Scientist: The target is an addiction module toxin of the HicA family, from Candidatus Taylorbacteria.

Target sequence: MRIKLTNFTPDDVLAMFMRLGGFKISQGSKHIKVTHTTSGKATTIPRHSRVDPYILRSIINHFIVKELGYKIDDVYSSLKKQTKSLTR

Starting nanobody, numbered sequentially: QVQLQESGGGLVQAGGSLRLSCAVSGIIFERPPHYWYRQAPGKQRELVAIIFGEDDTDYADSAKGRFTISRDNTKNTVYLQMDNLKPEDTAVYYCNASSGRVRYWGQGTQVTVSS

This is the structural model for those sequences.
Amino acid sequence: MRIKLTNFTPDDVLAMFMRLGGFKISQGSKHIKVTHTTSGKATTIPRHSRVDPYILRSIINHFIVKELGYKIDDVYSSLKKQTKSLTR
Amino acid sequence: QVQLQESGGGLVQAGGSLRLSCAVSGIIFERPPHYWYRQAPGKQRELVAIIFGEDDTDYADSAKGRFTISRDNTKNTVYLQMDNLKPEDTAVYYCNASSGRVRYWGQGTQVTVSS
Repeated sequence: MRIKLTNFTPDDVLAMFMRLGGFKISQGSKHIKVTHTTSGKATTIPRHSRVDPYILRSIINHFIVKELGYKIDDVYSSLKKQTKSLTR
Repeated sequence: QVQLQESGGGLVQAGGSLRLSCAVSGIIFERPPHYWYRQAPGKQRELVAIIFGEDDTDYADSAKGRFTISRDNTKNTVYLQMDNLKPEDTAVYYCNASSGRVRYWGQGTQVTVSS
């Protein structure tokens, strides 16, 4: 079953890249830059409270899988929501 | 006001260890993730480690196996234990946290690793 791409935060996406490995994450003036260290190819992550599902789908399918050759299953196992009951 | 204050930097020989601290005030400490970044001369500030509210951690490739991020919620303090330091680890280290849409930075602490 594929993970729904709604309700992920920028922090969840940063952690996904760190778990996948092979990326450097740097802070730009307006957004977070993620650079694939061996190819030098990069993408950006908006700093909003939620990542637009269309943007996240494009990052996964086009940048990570198609352009960089990562396996989709590795991406989905690296993409996790912060799972804490904050209301307790 | 939100304040982040790093400490624990210094000069150390390669192979040595340092422990950085980041005292945090003015935000709900437990809720947001906390970060360590570093900036070497002539380079962009890069992410080193994240700690989430459930104490899950993630590390940059350059830090895995050598650095440990942790925190003490009773002291509102985030730590970075750095072991087996290398000259490539020489940088200003910054702690970072967010509250709402704003990200807050400390003033940084210098770590210098001599060969």

Colleague: Every structure and effect on binding here comes from a computational model's assessment of the interface, not from measurement.

Scientist: What does p.Gly53Leu do in CDR2?

Colleague: It ranks worse than the starting design, our baseline. Glycine has no steady contact, while leucine rests against the target's Leu86. Losing glycine's backbone freedom may cost more than that contact returns.

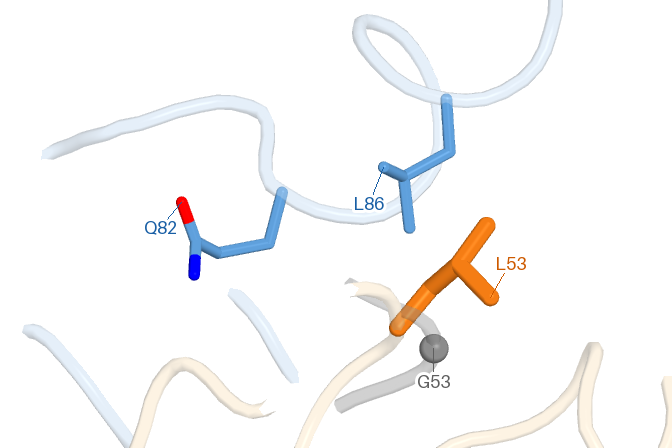
p.Gly53Leu near the target's Gln82 and Leu86, with the old side chain gray, the new one orange and target residues blue. Dashes in these pictures mark polar contacts in a single prediction; the description keeps to bonds found in a majority of the models.

Scientist: And p.Asp58Tyr, also in CDR2?

Colleague: It scores below the baseline. Tyrosine keeps aspartate's packing against the target's Met18 and Arg19, but the Arg19 salt bridge becomes a hydrogen bond. The binder shifts and gains contacts elsewhere, perhaps because the ring is too bulky here.

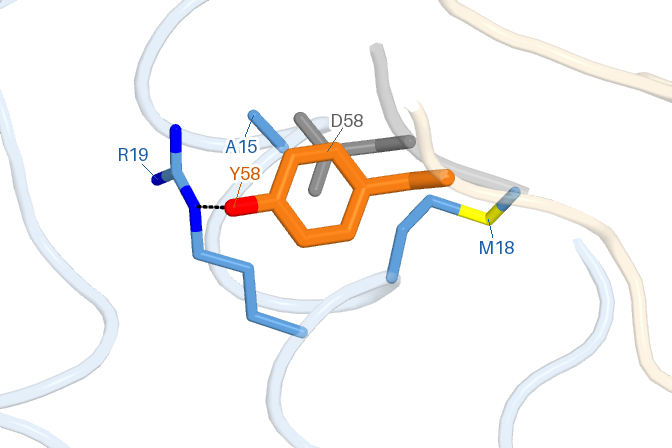
p.Asp58Tyr with the target's Ala15, Met18 and Arg19.

Scientist: What about p.Glu54Gln, in the same loop?

Colleague: That is predicted to boost binding and becomes the baseline. Glutamate packs and forms a salt bridge with the target's Lys84, whereas neutral glutamine has no lasting partner. The contacts don't explain the gain.

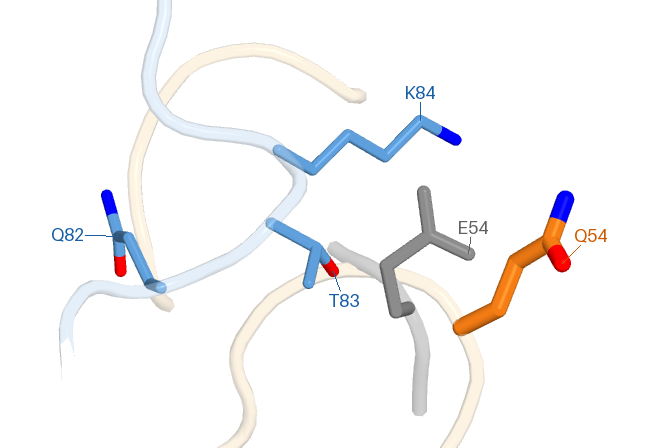
p.Glu54Gln with the target's Gln82, Thr83 and Lys84.

Scientist: Next door, p.Asp55Met?

Colleague: The candidate underperforms in silico. Neither side chain steadily touches the target, and the binder's Asp58 loses contact with the target's Ala15. An exposed, greasy methionine may suit this loop poorly.

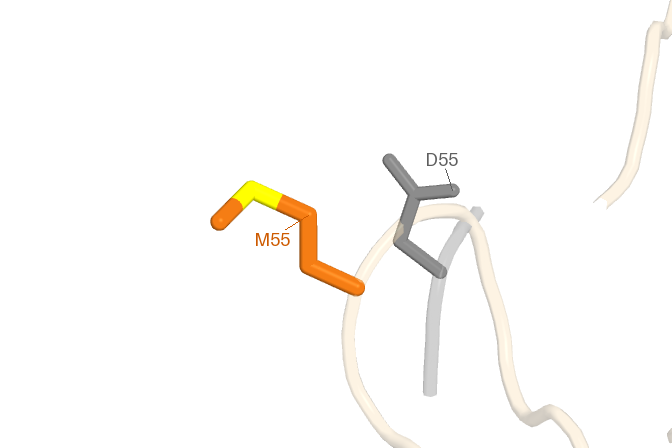
p.Asp55Met, with no target residue close enough to draw.

Scientist: How does p.Phe52Ile fare in CDR2?

Colleague: It ranks far worse. Phenylalanine lies against the target's Asp11, Ala15 and Gln82, while isoleucine retains only Gln82. The binder's Asp58 also leaves Ala15. The shorter, branched side chain probably cannot cover the same surface.

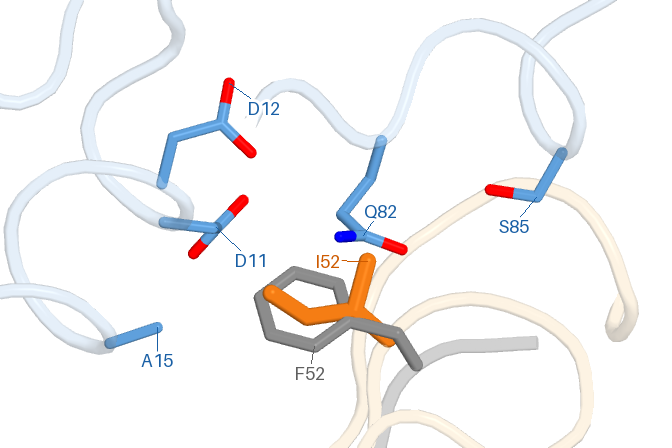
p.Phe52Ile with the target's Asp11, Ala15 and Gln82.

Scientist: And p.Pro33Thr in CDR1?

Colleague: It scores below the baseline. Proline sits against the target's Asp11; threonine instead hydrogen-bonds to Gln82. CDR3 gains contacts, but the binder's Phe52 comes away from Asp11 and its Asp58 from Ala15. Proline's rigidity may help organize this patch.

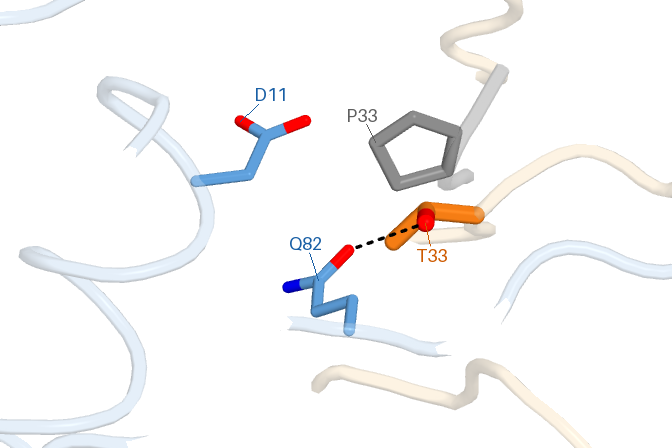
p.Pro33Thr with the target's Asp11 and Gln82.

Scientist: What happens with p.Phe52Leu?

Colleague: It is predicted to diminish binding. Leucine keeps the target's Gln82 but gives up Asp11 and Ala15, and the binder's Asp58 again loses Ala15. Being hydrophobic seems insufficient on this baseline.

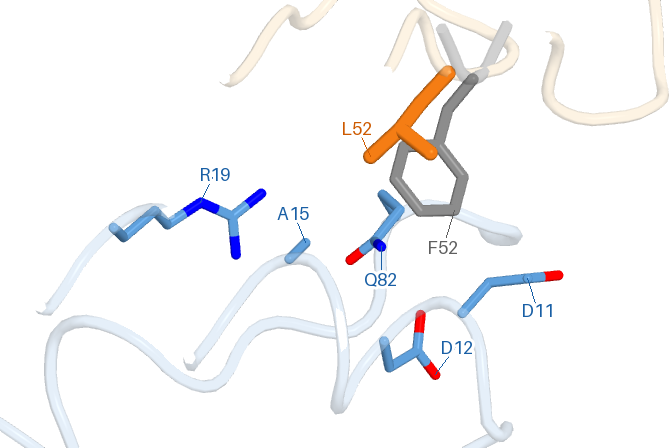
p.Phe52Leu with the target's Asp11, Ala15 and Gln82.

Scientist: How about p.Asp58Ala?

Colleague: It outperforms the baseline in silico and joins p.Glu54Gln in the new one. Alanine gives up the target's Arg19, salt bridge included, but still nestles against Ala15 and Met18. The binder's Leu47 and Ile50 now reach the target's Leu14, and its Tyr35 packs against Asp11. Considering tyrosine's result, a small side chain may let this helix settle more snugly.

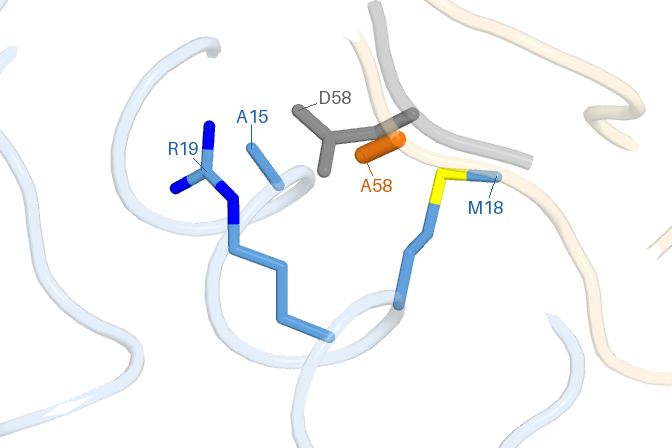
p.Asp58Ala with the target's Ala15, Met18 and Arg19.

Scientist: And p.Asp56Gln in CDR2?

Colleague: It ranks about level, so the baseline stays. Aspartate forms salt bridges with the target's Arg19 and Lys80, which glutamine only grazes. The binder's Gln44 also loses its hydrogen bond to the target's Ser26, and its Ile50 leaves Leu14. Those salt bridges apparently add little overall.

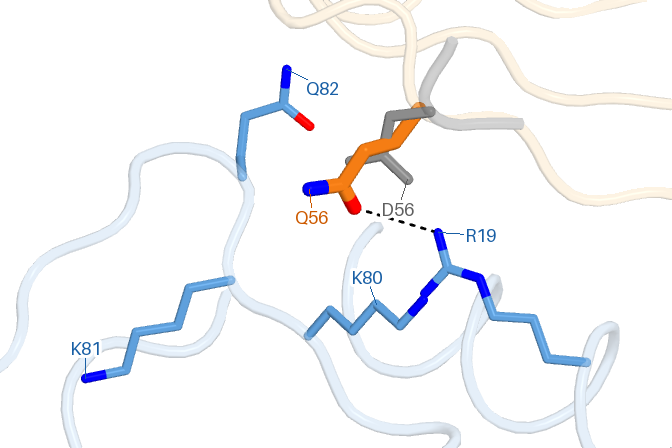
p.Asp56Gln with the target's Arg19 and Lys80.

Scientist: What does p.Ile50Asn do in that loop?

Colleague: The substitution ranks worse. Isoleucine covers the target's Leu14, Ala15 and Met18, while asparagine merely brushes the latter two. Other contacts with Asp11, Ala15 and Met18 disappear, although the binder's Ser98 gains a hydrogen bond to Asp11. A polar amide likely suits this hydrophobic patch poorly.

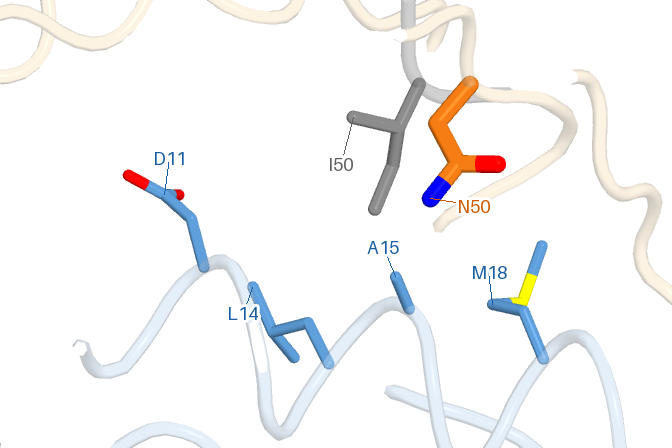
p.Ile50Asn with the target's Leu14, Ala15 and Met18.

Scientist: What about p.Phe52Leu now that Ala58 is present?

Colleague: It scores about the same as the baseline and isn't kept. Leucine still misses the target's Ala15 but now holds Asp11 as well as Gln82, which may explain the tolerance. The binder's Tyr35 and Leu47 lose some packing. A substitution's effect can depend on its surroundings.

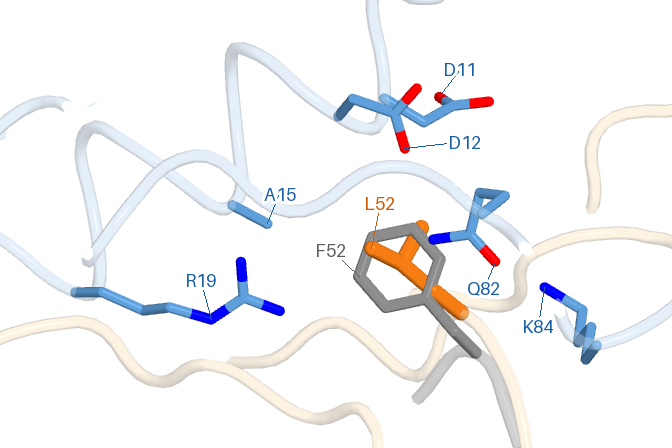
p.Phe52Leu with the target's Asp11, Ala15 and Gln82.

Scientist: And p.Phe52Tyr?

Colleague: It underperforms in silico. Tyrosine trades phenylalanine's packing for a hydrogen bond to the target's Asp12. The binder's Ile50 loses Leu14, and its Asp56 loses the Arg19 salt bridge. Accommodating the hydroxyl may pull the ring out of place.

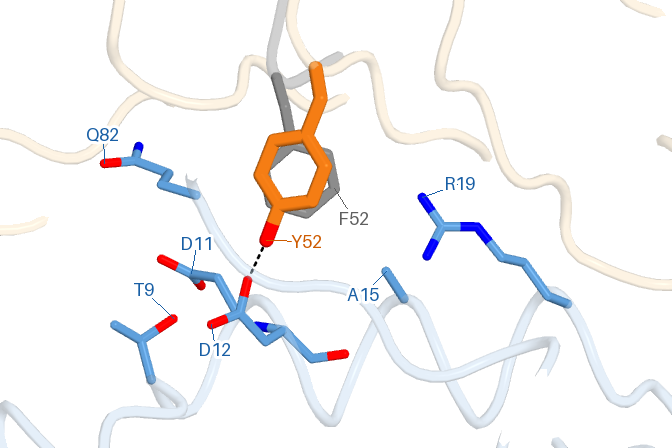
p.Phe52Tyr with the target's Asp11, Asp12, Ala15 and Gln82.

Scientist: In CDR1, p.Arg31Leu?

Colleague: This candidate ranks worse. Arginine skims the target's Ser85, Leu86 and Thr87, whereas leucine packs against Leu86. The binder's Gln44 loses its hydrogen bond to Ser26. As at position 53, reaching Leu86 brings no predicted benefit.

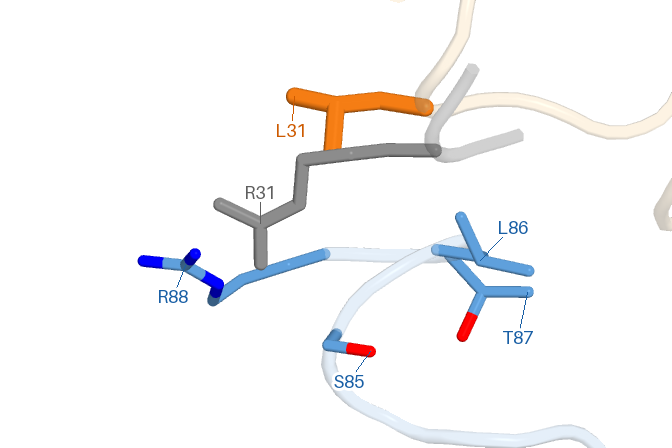
p.Arg31Leu with the target's Ser85, Leu86 and Thr87.

Scientist: How does p.Phe52Thr compare?

Colleague: It is predicted to diminish binding. Threonine loses the target's Asp11 and Ala15 and hardly reaches Gln82, while the binder's Asp56 parts from Arg19. Every lower-ranking substitution here loses packing against Asp11, suggesting that contact matters.

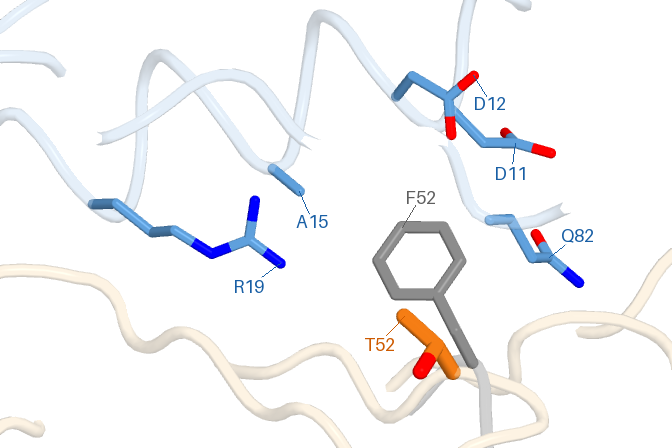
p.Phe52Thr with the target's Asp11, Ala15 and Gln82.

Scientist: What about p.Tyr35Arg in CDR1?

Colleague: It scores above the baseline and is carried forward. Tyrosine packs against and hydrogen-bonds to the target's Asp11; arginine forms a salt bridge with it. Pairing the charges plausibly outweighs the binder's Ile50 losing Leu14 and Ala15.

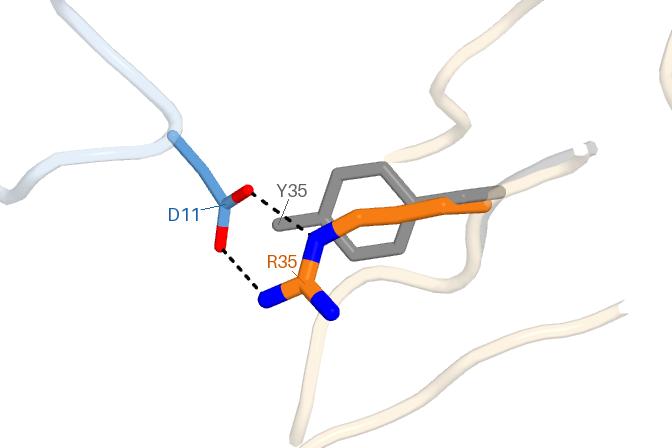
p.Tyr35Arg with the target's Asp11.

Scientist: And p.Arg101Lys in CDR3?

Colleague: Predicted binding is essentially unchanged, so the baseline stands. Arginine only brushes the target's His48, while lysine makes a backbone hydrogen bond with it. The positive charge is preserved, and the new bond seems to add little.

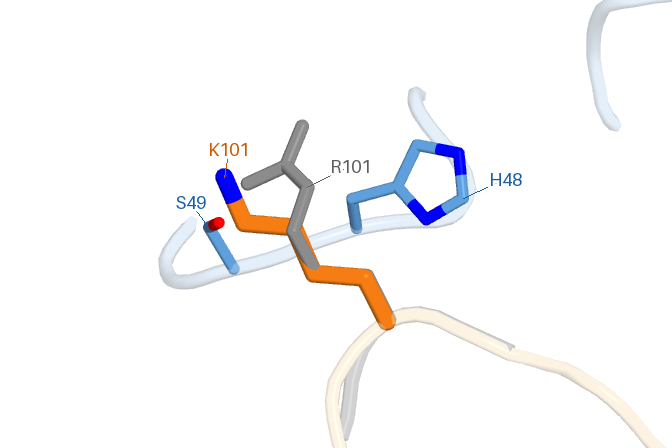
p.Arg101Lys with the target's His48 and Ser49.

Scientist: Which design comes out best?

Colleague: The one with p.Tyr35Arg + p.Glu54Gln + p.Asp58Ala. It ranks far better than the start, and its interface is confidently predicted.

Its sequence: QVQLQESGGGLVQAGGSLRLSCAVSGIIFERPPHRWYRQAPGKQRELVAIIFGQDDTAYADSAKGRFTISRDNTKNTVYLQMDNLKPEDTAVYYCNASSGRVRYWGQGTQVTVSS

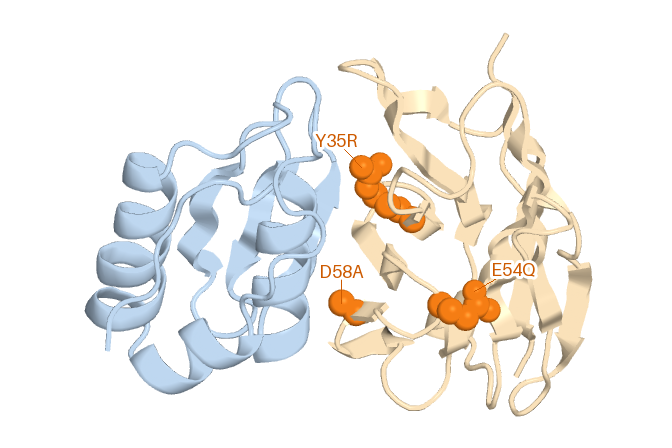
The final complex, with the target pale blue, the binder pale orange and side chains that differ from the start as orange spheres.

Scientist: So what does this target want from a binder?

Colleague: The predictions favor surrounding the target's Asp11 with a positive arginine at binder position 35, proline at 33 and phenylalanine at 52, where leucine is tolerated only with Ala58 present. The target's Leu14, Ala15 and Met18 suit nonpolar partners: the binder's Leu47, Ile50 and small Ala58. Neutral glutamine is preferred to glutamate at 54.

The framework contributes too, though no substitution tests it. The binder's Arg45 and Leu47 form backbone hydrogen bonds with the target's strand at Gln27 and Ile25, supported by the binder's Gln44 and Trp105.

The predictions disfavor bulk at binder position 58, a polar amide at 50, isoleucine, threonine or tyrosine at 52, methionine at 55, and leucines reaching for the target's Leu86. Salt bridges need judging individually: the one from Arg35 to the target's Asp11 accompanies a predicted gain, while those to its Arg19, Lys80 and Lys84 appear dispensable.